# An antibody Fv against a bacterial RidA family protein

The surface that this antibody Fv covered on its target, a bacterial RidA family protein, was mainly a helix and a neighbouring strand. The helix began with a cluster of charged residues and continued through a phenylalanine into a low stretch rich in glycine and alanine.

Target sequence: MAEQTKQVLDNIKSVLALAGCTMEDVVKTHVYVQDARDFGGFNAVYANYFPKDPPARTTAEARLMIDIKVEIEAIAYKPL

Starting design: VH: QVQLVESGGGVVQPGGSLRLSCAASGFTFSDSYMHWVRQVPGKGLEWVAIIGDDGRFKYYADSVQGRFTISRDNSKKTLFLRMNSLRAEDTAVYYCAKDLGYYSYLAYWGQGTLVTVSS VL: DIQMTQSPSTLSASVGDRVTITCRASQGIYKYLAWYQQKPGKAPKLLIYKADTLQSGVPSRFSGSGSGTEFTLTITSLQPEDFATYYCQQILRGYTFGQGTKVEIK

Structure prediction before any mutation:
């Protein structure tokens, strides 16, 4: 779980950077975990990416694709 | 300051039902993940359940899955545990606990309410 | 599931002693471990989280160390108020507690 969470959030960070955004511009996340037992491990890594004023977060247990433990979607807002 | 006060404990027969309440104050309840933990008198701690801040995410220990329901009312700042099909092994002190925001470490605990399941 | 095994189950010590309590996980849990203190008739109190981080208001004589499968709680100079039962908890997968270690007056 911890490694997949790190990879997903690093990928989000990289995609946001292409749009001129940082993780601080994120206002909402949607988190899907395959097994709710892994929530603690997910959450401990997630907290490192939003140490201050974390975005609103919806978390659900969901059946994901093979070998995937977590999926994360992010919505960023950066006014011009 | 964080305060958690459990209530609703008592004596109940095997197969019976009971609803525990936890009144919360001193923090933004609607932003917090909440847990139930129990302890058989003279024994160790057993984690029971977690509920997410909006009440949608829920997870239970295998020993209570299908019998217990965790819920919350954010407008009343109250956490609940509905216990059905109670067994003798459910006899314990039940604690309400708040974790460290997005961390699952149990920073704040109530004083507990005793549930006794006996005939 | 991840099992947590504490040692010793009971420990006798005197005021001023250095006390070490061990917690072993059945599989690697990185640093996703907490230590709690519980006195008779009271709720548990969080002492340490993330294996080695002191909770606010906890005296500096308490310390935690370890990662992976083996963790220690150390009290460098035992005080009268430290006679209690201590629990570890992993939070990586589920929320399993150790069975506890009772620290008693020698």
């Amino acid at each position: 779980m911890a490694e997949q969470t790190k990879q997903v959030l690093d990928n989000i960070k990289s995609v946001l950077a292409l749009a001129g955004c940082t993780m601080e511009d994120v206002v909402k996340t949607h988190v899907y975990v395959q097994d709710a037992r892994d929530f603690g491990g997910f959450n401990a890594v997630y907290a490192n990416y939003f140490p201050k004023d974390p975005p609103a977060r919806t978390t659900a247990e969901a059946r994901l694709m093979i070998d995937i433990k977590v999926e994360i979607e992010a919505i960023a807002y950066k006014p011009l | 300051q964080v305060q958690l006060v459990e209530s609703g404990g008592g004596v109940v027969q095997p197969g019976g039902s009971l609803r525990l309440s936890c009144a919360a104050s001193g923090f933004t309840f609607s932003d917090s993940y909440m847990h139930w933990v129990r302890q058989v008198p003279g024994k160790g701690l057993e984690w029971v359940a977690i509920i997410g801040d909006d009440g949608r995410f829920k997870y239970y220990a295998d020993s209570v899955q299908g019998r217990f329901t965790i819920s919350r009312d954010n407008s009343k700042k109250t956490l609940f545990l509905r216990m059905n099909s109670l067994r003798a092994e459910d006899t314990a002190v039940y604690y309400c606990a708040k974790d460290l925001g997005y961390y699952s470490y149990l920073a704040y605990w109530g004083q507990g309410t005793l549930v006794t399941v006996s005939s | 599931d991840i099992q947590m095994t504490q040692s010793p189950s009971t420990l006798s010590a005197s005021v001023g002693d250095r006390v070490t309590i061990t917690c072993r996980a059945s599989q690697g849990i990185y640093k996703y471990l907490a230590w709690y203190q519980q006195k008779p008739g009271k709720a548990p109190k969080l002492l340490i989280y993330k294996a080695d981080t002191l909770q606010s208001g906890v005296p500096s004589r308490f310390s935690g160390s370890g990662s992976g499968t083996e963790f220690t709680l150390t009290i460098t100079s035992l005080q009268p108020e430290d006679f209690a039962t201590y629990y570890c908890q992993q939070i990586l997968r589920g929320y399993t507690f150790g069975q506890g270690t009772k620290v008693e007056i020698k």

Nothing here was measured; every structure and outcome was predicted. Binder residues carry H: for the heavy chain or L: for the light chain, and target residues have no prefix. Numbering is sequential along each chain.

## H:Tyr33→Thr and L:Arg93→Tyr

Here H:Tyr33→Thr with L:Arg93→Tyr sharply lowered predicted binding. In CDR-H1, H:Tyr33 had rested against Phe39. In CDR-L3, L:Arg93 had formed salt bridges with Asp35 and Asp38 while lying along the similarly charged Arg37. The variant could not be placed reliably on the target, so the loss of a ring and a charge was only a plausible cause. The starting sequence remained the working design.

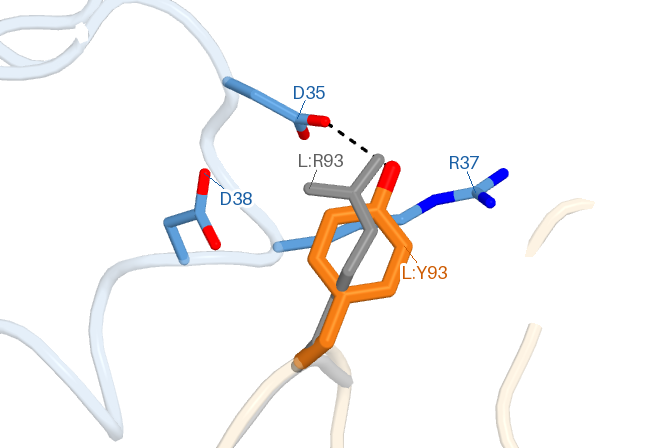
L:Arg93→Tyr is shown with the old side chain in gray, the new one in orange, and target Asp35, Arg37 and Asp38 in blue. Dashes in these pictures mark polar contacts in a single prediction; the description keeps to bonds found in a majority of the models.

## H:Tyr33→Leu and H:Ser104→Asp

Per the model, H:Tyr33→Leu with H:Ser104→Asp probably enhanced recognition of the target. Leucine preserved the hydrophobic contact with Phe39, while the aspartate in CDR-H3, like the serine before it, only grazed Phe39, Gly40 and Asn43. H:Tyr103 gained a hydrogen bond to Asn48, although H:Tyr59, H:Tyr102 and L:Ile91 lost theirs to Arg37, Pro55 and Gly41, respectively. This mixed exchange did not clearly explain the gain. Both swaps were carried forward.

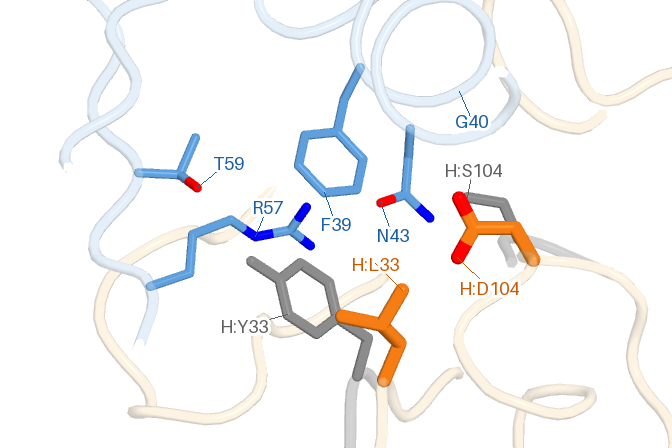
H:Tyr33→Leu and H:Ser104→Asp are shown with target Phe39, Gly40, Asn43, Arg57 and Thr59.

## H:Phe57→Trp and L:Tyr32→His

With H:Phe57→Trp and L:Tyr32→His, the binder was predicted to hold the target far less tightly. H:Phe57 in CDR-H2 had nestled among Ala36, Phe39 and Thr59, and L:Tyr32 in CDR-L1 had covered Ala44. No dependable bound structure emerged. Tryptophan may have been too bulky, or histidine too polar beside alanine, and neither was kept.

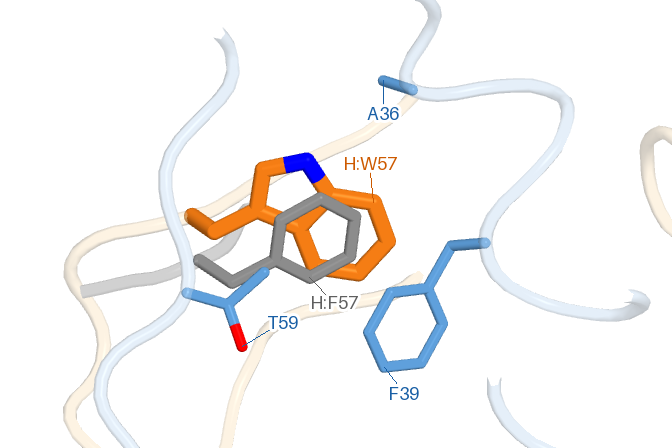
H:Phe57→Trp is shown with target Ala36, Phe39 and Thr59.

## L:Arg93→Asn

Relative to the working design, L:Arg93→Asn was expected to bind worse. Asparagine still lay against Arg37 and hydrogen-bonded to Asp38, but the salt bridges to Asp35 and Asp38 were gone. This lone swap suggested that a positive charge beside the aspartates outweighed any repulsion from Arg37. The arginine stayed.

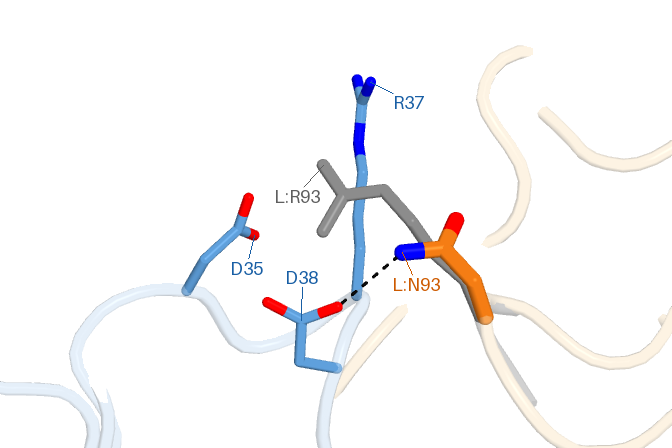
L:Arg93→Asn is shown with target Asp35, Arg37 and Asp38.

## L:Ile91→Asn and L:Arg93→Ser

The L:Ile91→Asn and L:Arg93→Ser variant came out much weaker than the working design in predicted binding, and its position on the target was uncertain. L:Ile91 had only skimmed Gly40 and Gly41, whereas L:Arg93 had paired with the aspartates. A short, neutral serine could not replace that pairing, though the neighbouring swap may also have contributed. Both were dropped.

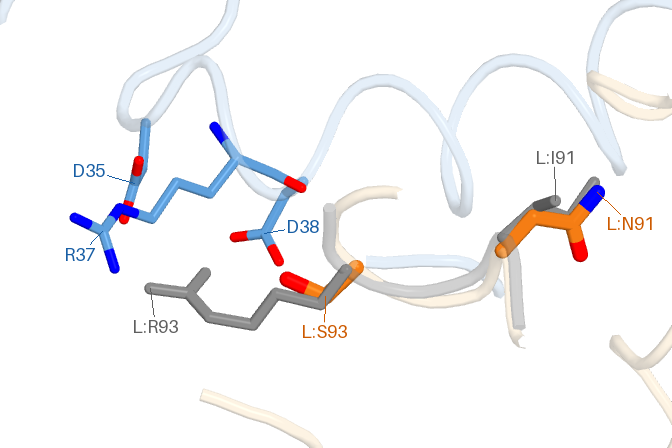
L:Arg93→Ser and L:Ile91→Asn are overlaid on the earlier design's pose beside target Asp35, Arg37 and Asp38.

## H:Arg56→Phe and L:Leu92→Ile

Here H:Arg56→Phe with L:Leu92→Ile raised predicted binding. L:Ile92 kept the backbone hydrogen bond to Gly41 and also settled against that residue, and H:Tyr59 recovered its hydrogen bond to Arg37. In CDR-H2, H:Arg56 had brushed Thr58 and Thr59, and the phenylalanine brushed only Thr59. Neither swap could be credited alone, and both entered the working design.

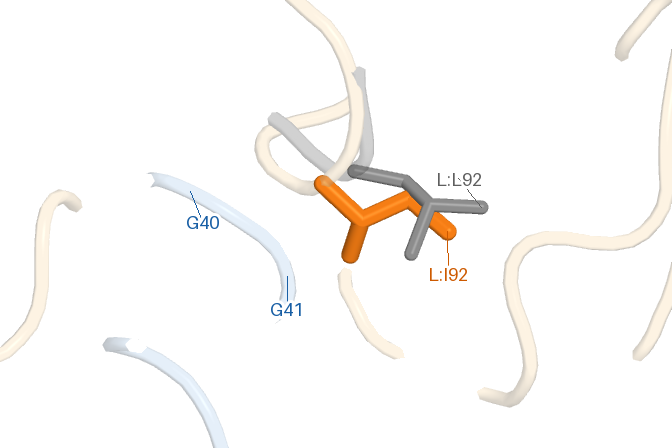
L:Leu92→Ile is shown with target Gly40 and Gly41.

## H:Asp54→Phe and H:Tyr59→His

Per the model, H:Asp54→Phe with H:Tyr59→His, both in CDR-H2, probably impaired recognition. H:Asp54 had sat loosely by Arg57, Thr58 and Thr59, while phenylalanine pressed against Ala56 and Arg57. H:His59 still covered Ala36 and Arg37 but lacked the tyrosine's hydrogen bond. Removing an acid near Arg57 or shrinking the ring may have outweighed the added packing. Neither swap was kept.

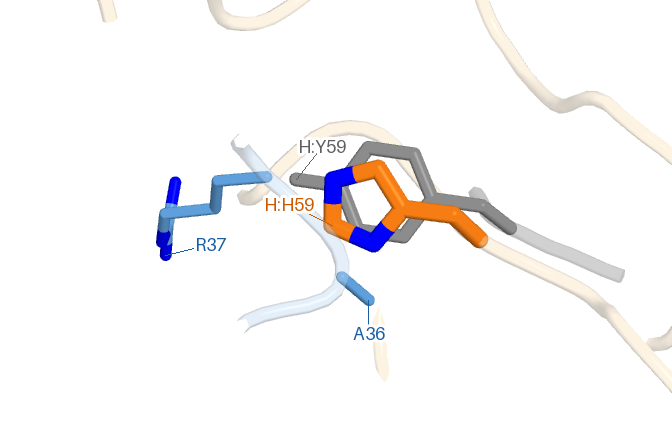
H:Tyr59→His is shown with target Ala36 and Arg37.

## L:Arg93→Tyr

With L:Arg93→Tyr alone, the modelled binder appeared to bind far less tightly. Tyrosine found no lasting contact in place of the salt bridges. Arg37 also lost its hydrogen bond with H:Tyr59 and its salt bridge with L:Asp1, although L:Ile92 gained contact with Gly40. A bulky neutral ring seemed poorly suited to this charged patch, and it was rejected.

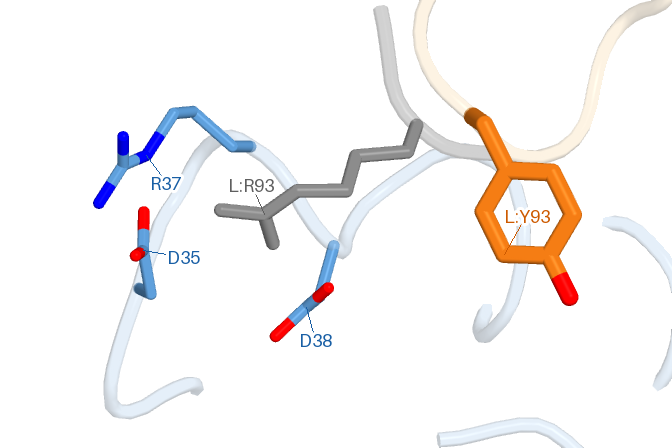
L:Arg93→Tyr is shown with target Asp35, Arg37 and Asp38.

## L:Ile92→Asn

Relative to the working design, L:Ile92→Asn was predicted to bind better. Asparagine gave up the packing against Gly41 but retained the backbone hydrogen bond, and L:Ile91 regained its own to the same glycine. In CDR-L1, L:Tyr30 reached Glu3 and L:Tyr32 reached Ala2. The light chain may have seated more favorably, even though Arg37 lost its polar links to H:Tyr59 and L:Asp1. The swap was carried forward.

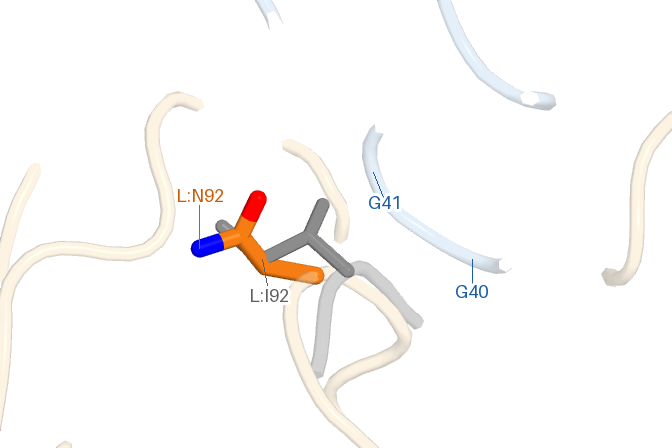
L:Ile92→Asn is shown with target Gly40 and Gly41.

## H:Asp53→Lys and H:Tyr59→Thr

Set against the working design, the H:Asp53→Lys and H:Tyr59→Thr variant was the weaker predicted binder. H:Asp53 in CDR-H2 had just reached Arg57, and lysine put a like charge there. Threonine made only glancing contact with Ala36 and Arg37, which the ring had covered. H:Tyr102 also left Tyr46 and Arg57, while H:Leu33 closed on Phe39. Repulsion and lost packing were both plausible causes, and the pair was discarded.

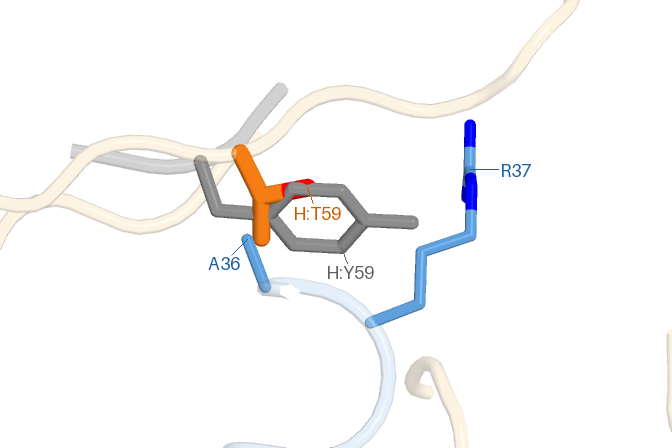
H:Tyr59→Thr is shown with target Ala36 and Arg37.

## H:Ile50→Phe and H:Tyr102→Asp

Here H:Ile50→Phe with H:Tyr102→Asp lowered computed binding. In CDR-H2, phenylalanine met Phe39 as isoleucine had. In CDR-H3, H:Tyr102 had lain against Tyr46, Pro54 and Arg57 and hydrogen-bonded to that arginine, but aspartate retained only the backbone bond to Asn43. Losing the ring probably cost more than H:Phe57 gained by reaching Val33, Ala60 and Glu61, though the swaps were not separated. Neither was kept.

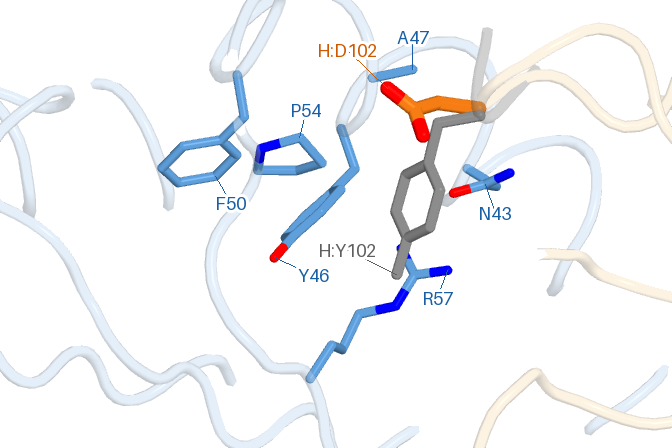
H:Tyr102→Asp is shown with target Asn43, Tyr46, Ala47, Phe50, Pro54 and Arg57.

## H:Leu33→Tyr and L:Tyr32→Phe

Per the model, H:Leu33→Tyr with L:Tyr32→Phe probably left recognition about unchanged. H:Leu33 by then only grazed Asn43 and Arg57, whereas the restored tyrosine met Phe39 and hydrogen-bonded to Arg57. H:Tyr102 lost its hold on Tyr46 and Arg57, perhaps cancelling that gain. L:Phe32 covered Ala2, Gly41 and Ala44 just as tyrosine had. The working design stayed as it was.

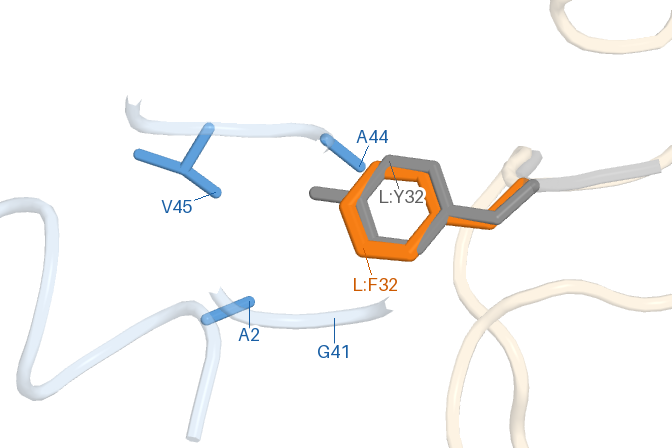
L:Tyr32→Phe is shown with target Ala2, Gly41, Ala44 and Val45.

## H:Asp53→Ser and L:Tyr30→Glu

With H:Asp53→Ser and L:Tyr30→Glu, the binder was expected to bind less tightly. Serine lost the aspartate's faint contact with Arg57, and H:Tyr102 again withdrew from Tyr46 and Arg57. L:Tyr30 had covered Ala2 and Glu3 and hydrogen-bonded to the latter, while glutamate merely brushed Ala2 and Lys6. An acid may have been a poor replacement for a ring beside Glu3. Both swaps were dropped.

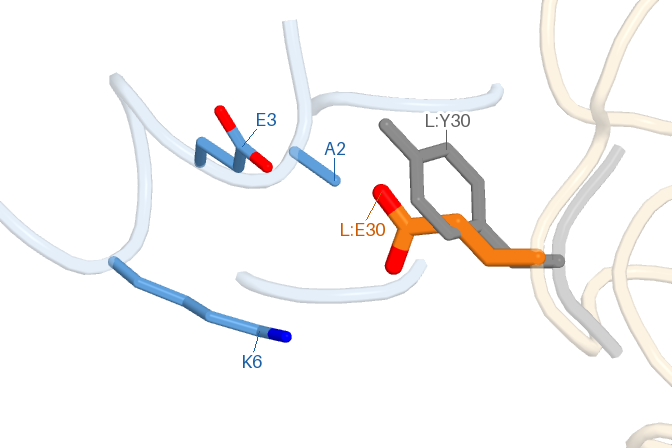
L:Tyr30→Glu is shown with target Ala2, Glu3 and Lys6.

## L:Gly94→Ser

Relative to the working design, L:Gly94→Ser was predicted to bind about the same. This CDR-L3 residue hydrogen-bonded to Arg37 from backbone to backbone both before and after, so a small side chain apparently fitted without adding anything. Glycine was retained.

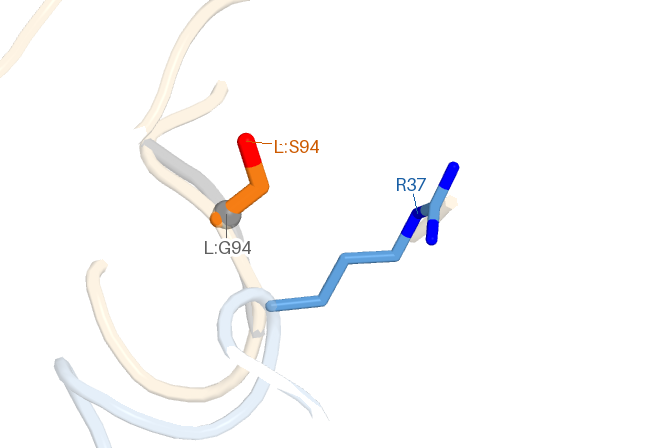
L:Gly94→Ser is shown with target Arg37.

## H:Tyr59→Ile and L:Tyr95→Val

The H:Tyr59→Ile and L:Tyr95→Val variant was modelled as binding far more weakly than the working design. Isoleucine kept Ala36 but exchanged Arg37 for Phe39. In CDR-L3, L:Tyr95 had lain over Gly40, and valine made no persistent contact. Short branched side chains seemed unable to stand in for the rings, despite gains elsewhere that included a hydrogen bond from L:Lys50 to Asn48. The blame could not be divided, and neither swap was kept.

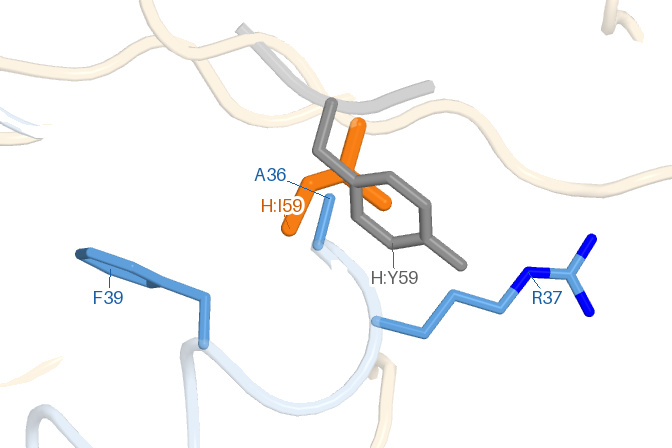
H:Tyr59→Ile is shown with target Ala36, Arg37 and Phe39.

## H:Tyr59→Phe and L:Tyr32→Phe

Here H:Tyr59→Phe with L:Tyr32→Phe raised predicted binding. Each ring shed its hydroxyl and kept its partners: Ala36 and Arg37 for H:Phe59, and Ala2, Gly41 and Ala44 for L:Phe32. L:Asp1 also recovered its salt bridge to Arg37. Neither hydroxyl had been bonded to the target in the working design, so their removal may have made the rings easier to bury. The swaps were carried forward together.

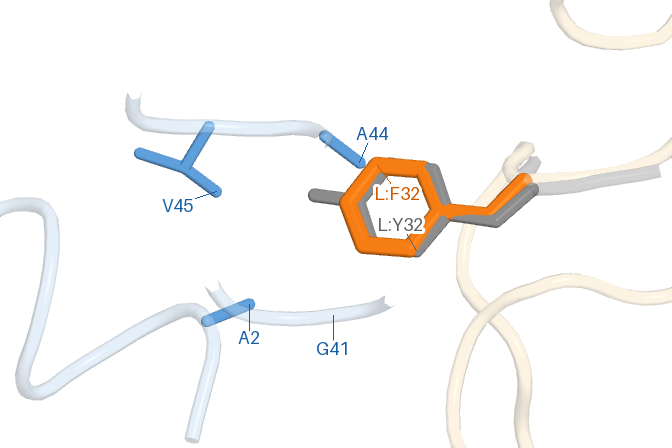
L:Tyr32→Phe is shown with target Ala2, Gly41, Ala44 and Val45.

## H:Asp54→Tyr and H:Tyr102→Asp

Per the model, H:Asp54→Tyr with H:Tyr102→Asp probably impaired recognition. H:Tyr54 leaned on Arg57 but forfeited the aspartate's hydrogen bond to the Thr59 backbone. H:Asp102 again kept only the backbone bond to Asn43, giving up Tyr46, Pro54 and Arg57. The new ring, and renewed contact between H:Leu33 and Phe39, apparently did not repay those losses. Both swaps were discarded.

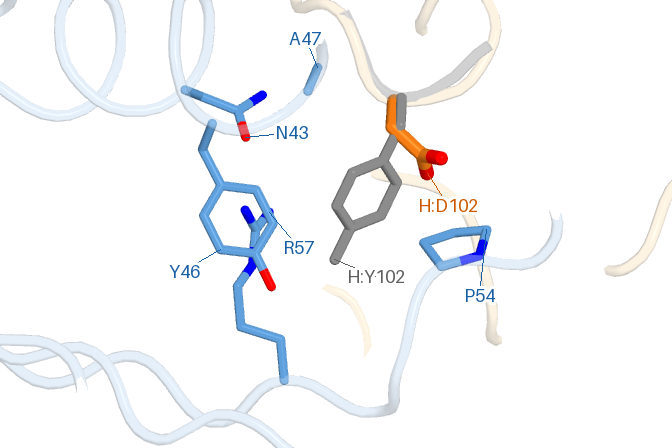
H:Tyr102→Asp is shown with target Asn43, Tyr46, Ala47, Pro54 and Arg57.

## The swaps carried forward

The best design combined H:Tyr33→Leu, H:Arg56→Phe, H:Tyr59→Phe, H:Ser104→Asp, L:Tyr32→Phe and L:Leu92→Asn. It was predicted to bind far better than the start, with a confidently modelled interface.

Final design: VH: QVQLVESGGGVVQPGGSLRLSCAASGFTFSDSLMHWVRQVPGKGLEWVAIIGDDGFFKFYADSVQGRFTISRDNSKKTLFLRMNSLRAEDTAVYYCAKDLGYYDYLAYWGQGTLVTVSS VL: DIQMTQSPSTLSASVGDRVTITCRASQGIYKFLAWYQQKPGKAPKLLIYKADTLQSGVPSRFSGSGSGTEFTLTITSLQPEDFATYYCQQINRGYTFGQGTKVEIK

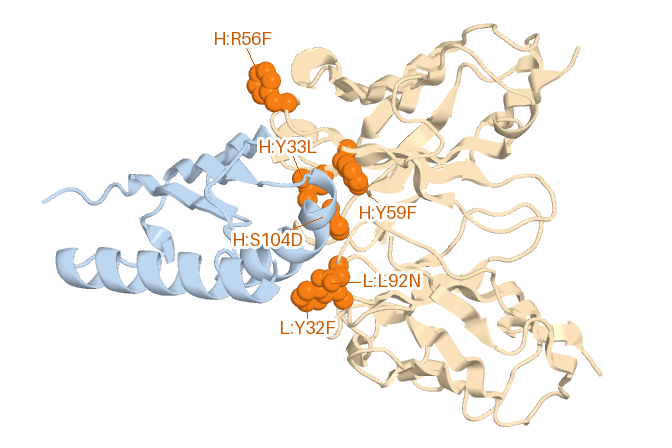
The whole final complex is shown with the target in pale blue, the binder in pale orange, and side chains that differ from the start as orange spheres.

At the charged end of the helix, the predictions favored L:Arg93 facing Asp35 and Asp38. This was the firmest lesson, since asparagine and tyrosine each lowered predicted binding on their own. Nearby, the framework acids H:Asp62 and L:Asp1 paired with Arg37, though neither was varied. CDR-L3 also held Arg37 and Gly41 through its backbone, with L:Asn92 preferred to isoleucine and serine tolerated in place of L:Gly94.

Elsewhere the predictions mostly favored aromatic rings, on evidence from paired swaps. H:Phe59 covered Ala36 and Arg37, H:Phe57 joined H:Ile50 on Phe39, and L:Tyr30, L:Phe32 and L:Tyr95 lay over alanines and glycines. H:Tyr102 spanned Tyr46, Pro54 and Arg57, while H:Asp54, H:Tyr103 and H:Asp104 supplied hydrogen bonds to Thr59, Asn48 and Asn43, respectively. The favored designs avoided neutralizing L:Arg93, placing a positive charge at H:Asp53, enlarging H:Phe57 to tryptophan, or trading these rings for smaller or acidic side chains.